Mutating a minibinder against a helix-turn-helix domain protein

The target was a helix-turn-helix domain protein from Alphaproteobacteria: MSAPQIIRTPGGEELVVLPRAEYEALVDRADHQAEDADDTAIYDARKAELAAGGVVLPPEVSAAILRGESRLKAIRNWRDETQLHLNFKTGISQGYLSDLESGRRTGTPETIAKLAQALNVPVEWLS

The starting design was a 65-residue minibinder: SEEETRRKVEAFERFVAYATSLSKAGKITEEEALLLFYMFAEAVGKNGLEAVPRIMRIANKVAAQ

This is the structural model for those sequences.
């Protein structure tokens, strides 16, 4: 790619001459800048967790999330675990488990830790 | 709808194949591919197929490093 041409106006402004395709690419990139920054930040944060010994969800869990399952439900189903059996293991009621899986309630760190232990997964998978 | 879910699954399968090919070519790690699968699933599952270009841009950026 050659350097762009610069045209100076009588008022002292500088104008840049670009191929139309390059101009349209710049505009498209600017249009998506906020989204890409957000997505890059999420990606970078997760990658840093991996470098520090973090966790990576199984592809099967990702597929379930794609189909609309919450992370908790996807992991529970992946472990072949029922809400009833989790209630028995943890003391957390089926109604509360249902609320957590739907997002109607947010679990406390203690609740999340109990679920992670009962499901035999890292707590980070549920955070 | 059931048809929309089928289209999302097909798009996900194509994305998995693409990211796996990047991993086999050494352009991304296996851990990076798994992370991209998660990001795809979350974005497309919640927002629909219009989120696919966003995830493709991130995947291509990662592969170009």
């Amino acid at each position: 790619m050659s350097a762009p041409q610069i045209i100076r106006t009588p008022g002292g402004e500088e104008l840049v001459v670009l191929p139309r395709a390059e101009y349209e690419a710049l505009v498209d990139r600017a249009d998506h800048q906020a989204e890409d920054a957000d997505d890059t930040a999420i990606y970078d944060a997760r990658k840093a967790e991996l470098a520090a010994g973090g966790v990576v969800l199984p592809p099967e869990v990702s597929a379930a999330i794609l189909r609309g399952e919450s992370r908790l439900k996807a992991i529970r189903n992946w472990r072949d675990e029922t809400q009833l059996h989790l209630n028995f293991k943890t003391g957390i009621s089926q109604g509360y488990l249902s609320d957590l899986e739907s997002g109607r309630r947010t679990g406390t760190p203690e609740t999340i830790a109990k679920l992670a232990q009962a499901l035999n997964v890292p707590v980070e998978w549920l955070s | 709808s059931e048809e929309e879910t089928r289209r999302k699954v097909e798009a996900f399968e194509r994305f998995v194949a693409y990211a796996t090919s990047l991993s086999k070519a050494g352009k991304i790690t296996e851990e990076e591919a798994l992370l991209l699968f998660y990001m795809f699933a979350e974005a497309v599952g919640k927002n629909g197929l219009e989120a696919v270009p966003r995830i493709m841009r991130i995947a291509n950026k990662v592969a170009a490093q």

The site on the target ran along a helix bearing D36, D39, Y43, R46 and K47, through a loop containing V56, L57 and P59, and onto a helix bearing L66 and R67. Every structure and binding verdict here was computed, not measured. Each candidate carried one mutation in the binder and was compared with the parent, the best design up to that point.

We began with Y38I, in the binder's second helix. The tyrosine packed against the target's L57 and I65 and hydrogen-bonded to its R71. The prediction came out worse. Isoleucine reached the target's V56 and L57 but has no polar group, so the lost hydrogen bond may have mattered.

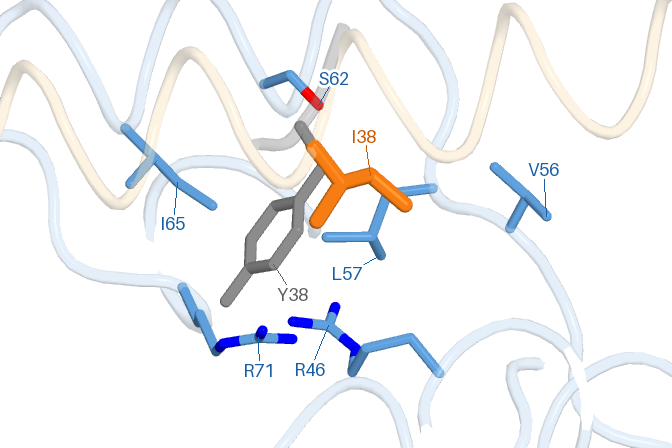
Y38I near the target's V56, L57, I65 and R71, with the old side chain gray, the new one orange and target residues blue. Only one of the repeated predictions is pictured each time, with dashes for its possible hydrogen bonds; only those that persist from model to model count as bonds in the text.

R54Y, in the third helix, replaced an arginine that touched the target's E35 and formed a salt bridge with its D39. Judged against the parent, it improved predicted binding and was carried forward. The tyrosine made no steady contact, but the binder's V9, F12 and Y38 gained contacts with the target's L66, P59 and V56, respectively, while a few others disappeared. The benefit may have come from a reseating of the binder.

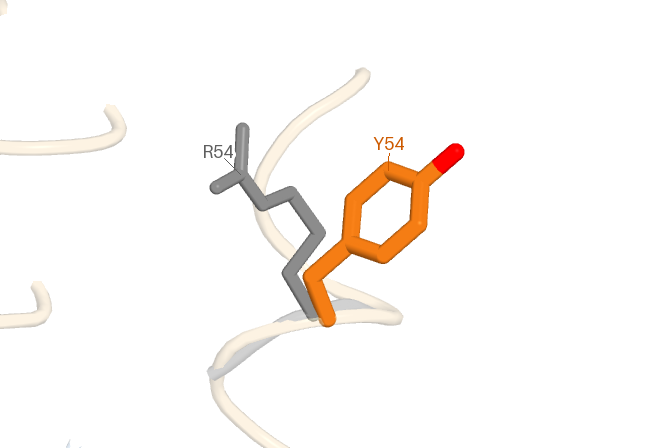
R54Y, with the old binder laid onto the new pose and no target residue close enough to be drawn.

V9L changed a first-helix valine resting on the target's L66 and R67. Its modelled effect was unfavorable. Leucine kept both partners, but the binder's F12 and Y38 lost their newly acquired contacts as others formed. The extra bulk probably nudged the binder out of position.

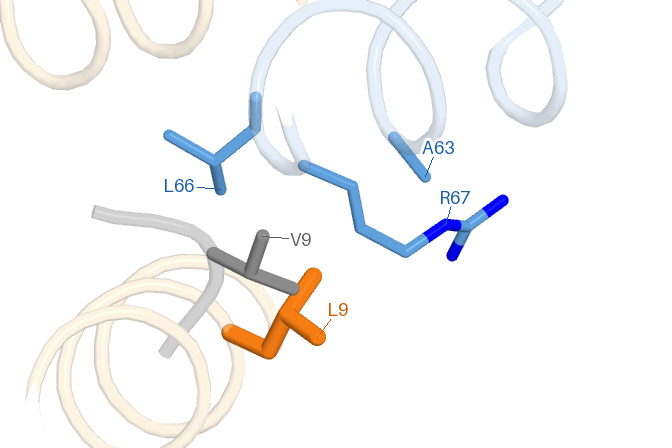
V9L beside the target's A63, L66 and R67.

I58F altered a third-helix isoleucine lying against the target's D39, I42 and Y43. With this mutation, binding was expected to go down. Phenylalanine traded the target's I42 for T40, and the salt bridge from the binder's E42 to the target's R46 vanished. The ring may have fitted this space poorly.

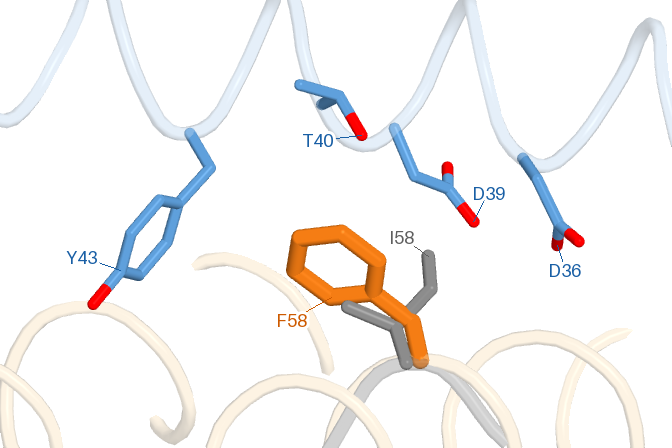
I58F among the target's D36, D39, T40 and Y43, with the old binder laid onto the new pose.

L35A shortened a second-helix leucine that packed against the target's Y43, K47 and L50. The computed verdict was far worse. The binder could no longer be placed reliably, suggesting that leucine supplied an anchor that a methyl group could not.

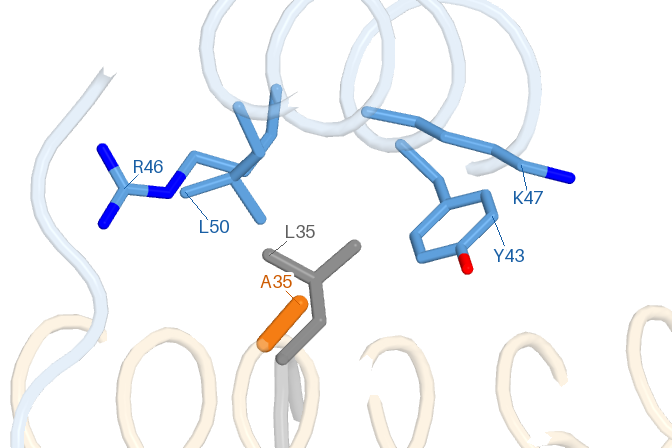
L35A with the target's Y43, R46, K47 and L50.

R57Q removed a third-helix arginine that formed a salt bridge with the target's D39. Relative to the parent, predicted binding diminished. Glutamine only grazed the target's E35 and D39. Lost charge pairing was a possible cause, though one substitution could not establish that.

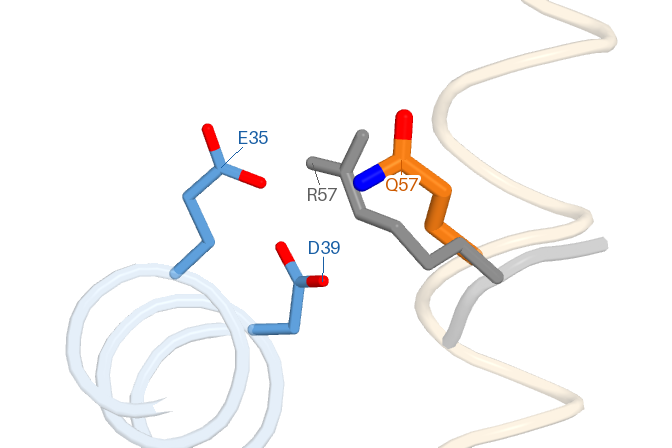
R57Q near the target's E35 and D39.

V62M lengthened a third-helix valine that sat against the target's Y43. The model found it unfavorable. Methionine still touched Y43, but contacts rearranged far away, with the binder's T5, V9 and F12 each losing one. The longer side chain may have tilted the binder.

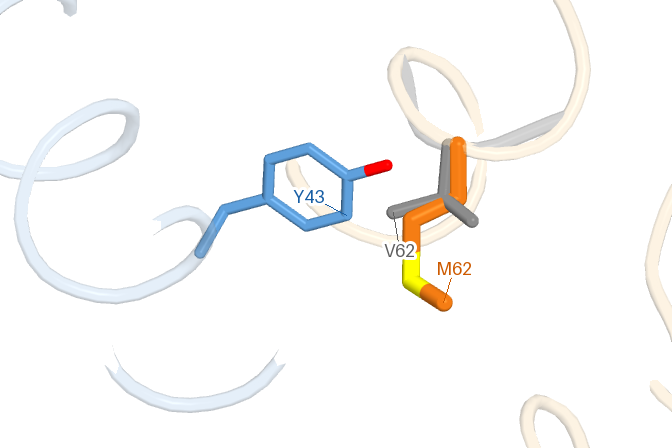
V62M against the target's Y43, with the old binder laid onto the new pose.

E32L replaced a second-helix glutamate that, in this parent, merely brushed the target's Y43 and K47. Binding was predicted to fall sharply, and no dependable pose emerged. Such light contacts did not explain so large a loss, although attraction to the target's K47, its salt-bridge partner in the starting design, may have contributed.

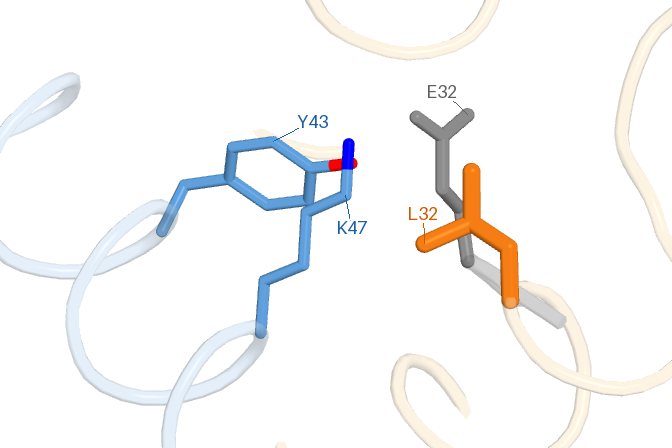
E32L near the target's Y43 and K47.

V9I returned to the valine on the target's L66 and R67. The predicted call was worse. Isoleucine kept those partners and produced the same shifts elsewhere as leucine had. One extra carbon seemed to be too much, whichever way the side chain branched.

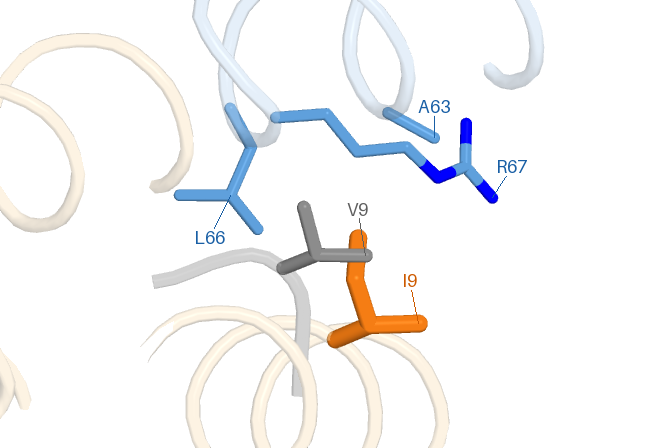
V9I beside the target's A63, L66 and R67.

L35T put threonine in place of the leucine on the target's Y43, K47 and L50. Against the parent, modelled binding was greatly diminished. As with alanine, the binder had no trustworthy placement. Threonine is shorter and more polar, and presumably could not cover the same nonpolar surface.

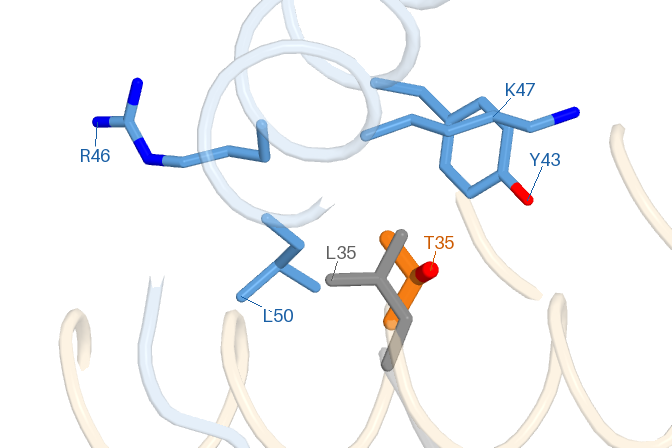
L35T with the target's Y43, R46, K47 and L50.

F37E exchanged a second-helix phenylalanine, packed on the target's P59, for glutamate. The computed effect was favorable, and this candidate became the parent. Glutamate hardly reached P59, while the binder's Y54 picked up the target's I42. Removing the ring may have let the binder settle, though the contacts offered little explanation.

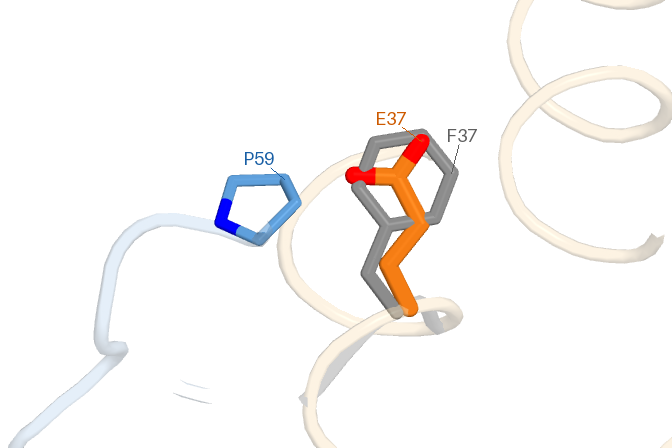
F37E next to the target's P59.

A41V enlarged a second-helix alanine in light contact with the target's S62 and L66. With valine there, binding was expected to drop steeply. No convincing pose remained. The alanine probably faced a tight gap with no room for two more methyl groups, and valine is also less suited to a helix.

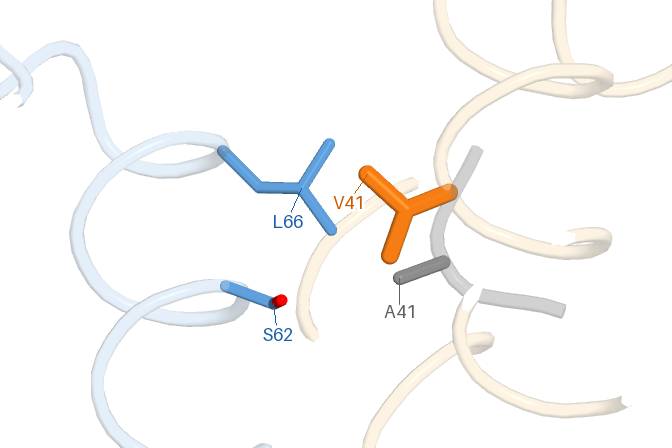
A41V facing the target's S62 and L66.

R57G stripped away the side chain that paired with the target's D39. The prediction was essentially no difference, and the parent stayed. Glycine scarcely touched D39, so the salt bridge looked dispensable, at least with F37E present. Lost charge was therefore an incomplete explanation for the earlier glutamine result.

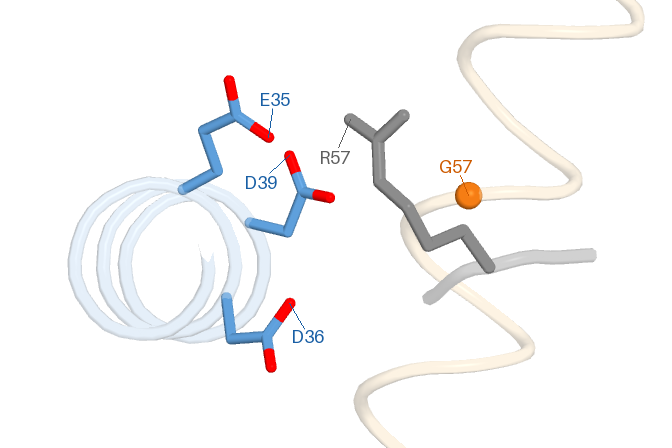
R57G near the target's E35, D36 and D39.

K61R changed a third-helix lysine that lay against the target's D36. Compared with the parent, predicted binding was about the same, and the mutation was not kept. Arginine added a salt bridge to D36 and a contact with the target's D39. Exposed charge pairs compete with water, which may be why this one brought no clear gain.

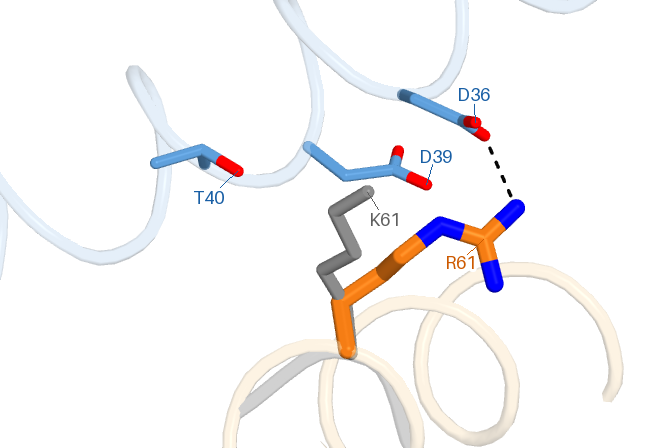
K61R beside the target's D36, D39 and T40.

E37Q neutralized the binder's glutamate at the fringe of the target's P59. It had no appreciable modelled effect, so glutamate stayed. Glutamine was similarly detached, and the binder's V16 gained a contact with P59. This suggested that F37E had helped through loss of the ring more than gain of a charge.

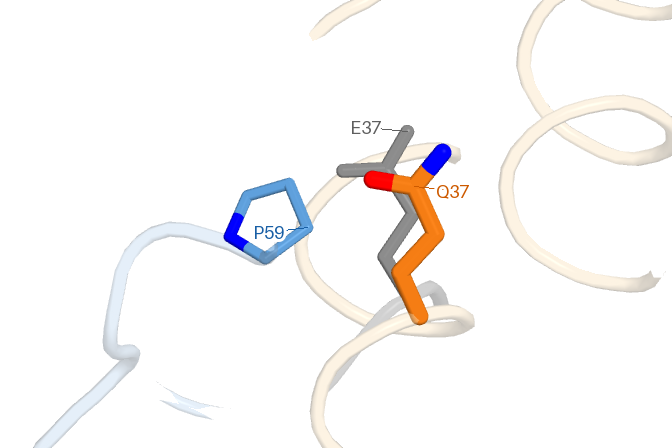
E37Q next to the target's P59.

I58K introduced a charge where isoleucine packed against the target's D39, I42 and Y43. Binding was predicted to go down. Lysine kept D39 and I42, lost Y43 and formed no salt bridge. Together with the phenylalanine result, this pointed to a need for a compact nonpolar side chain.

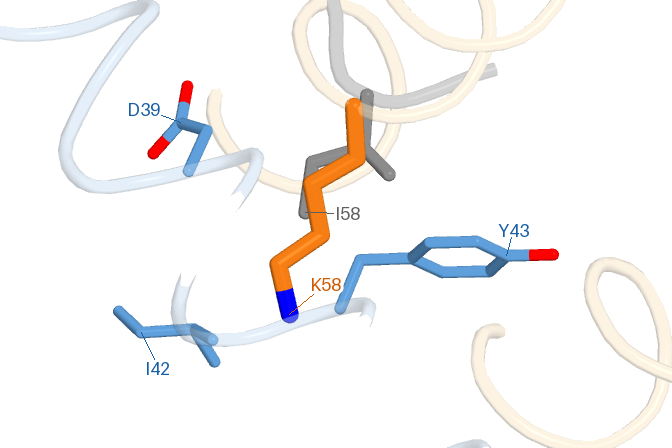
I58K among the target's D39, I42 and Y43.

Y38N revisited the tyrosine, which now rested on the target's V56 and L57. The computed call was better, making this the new parent. Asparagine kept V56 and hydrogen-bonded to the backbone of L57. Elsewhere, the binder's V16 reached the target's P59, and its K61 paired with the target's D39. A loop often leaves backbone groups available, and a short amide could likely use one as isoleucine could not.

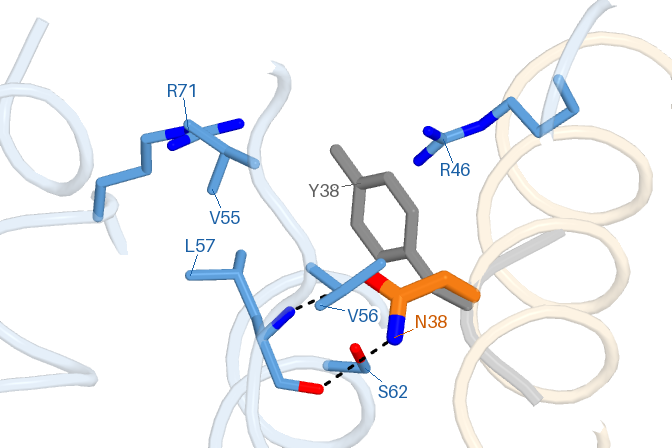
Y38N near the target's R46, V56, L57 and S62.

L35P placed proline where leucine was now touching the target's Y43, R46 and K47. Judged against the parent, predicted binding was much weaker. Proline touched the target's Y43 and L50 but not R46 or K47, and the binder's I58 lost the target's I42. Like alanine and threonine, proline probably lacked leucine's reach, and it may also have strained the helix.

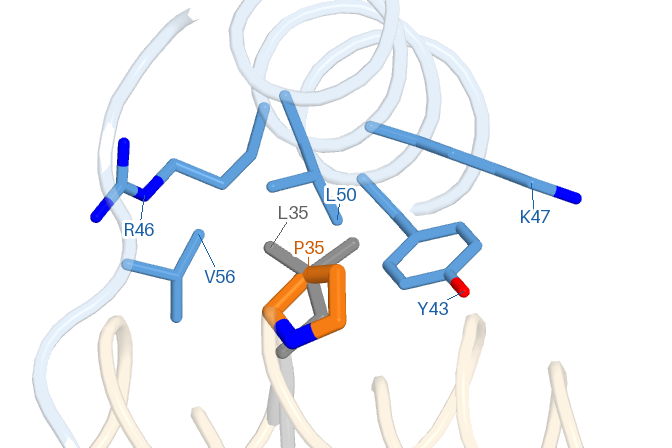
L35P with the target's Y43, R46, K47 and L50.

The best design overall carried R54Y/F37E/Y38N and was predicted to bind far better than the start, with a confidently modelled interface. Its sequence was: SEEETRRKVEAFERFVAYATSLSKAGKITEEEALLLENMFAEAVGKNGLEAVPYIMRIANKVAAQ

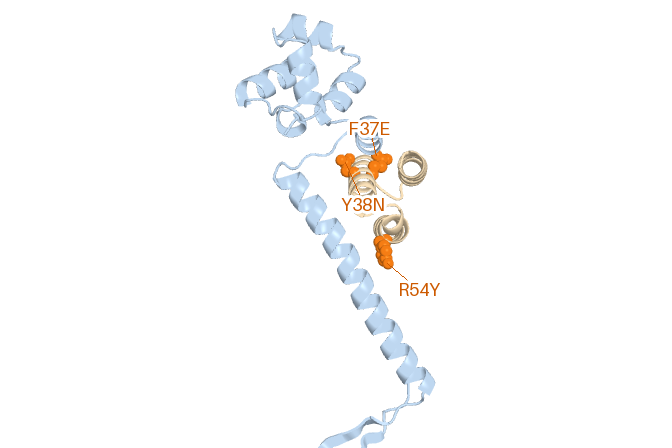
The whole final complex, with the target pale blue, the binder pale orange and the side chains that differ from the start as orange spheres.

So what did this target want? The predictions favored a nonpolar cluster around its Y43, supplied by the binder's L35, L36, M39, I58 and V62. Leucine at 35 looked indispensable among the residues tried, while isoleucine at 58 and valine at 62 outperformed their replacements. A second patch set the binder's V9 and F12 against the target's L66, with F12 and V16 covering its P59. F12, V16, L36 and M39 were never mutated, so their roles rested on contacts alone.

Beside the target's loop, the predictions favored asparagine at binder position 38, bonded to the backbone of the target's L57, and a polar residue, charged or neutral, at 37. Tyrosine was preferred to arginine at 54, apparently for indirect reasons. The binder's E42 paired with the target's R46, and its R57 and K61 met the target's acidic stretch, but making or breaking a salt bridge was a poor guide to the outcome.

The changes to avoid, by these predictions, were extra bulk at binder positions 9, 41 and 62, a ring or a positive charge at 58, isoleucine at 38, glutamine at 57, leucine in place of E32, and any shortening of L35.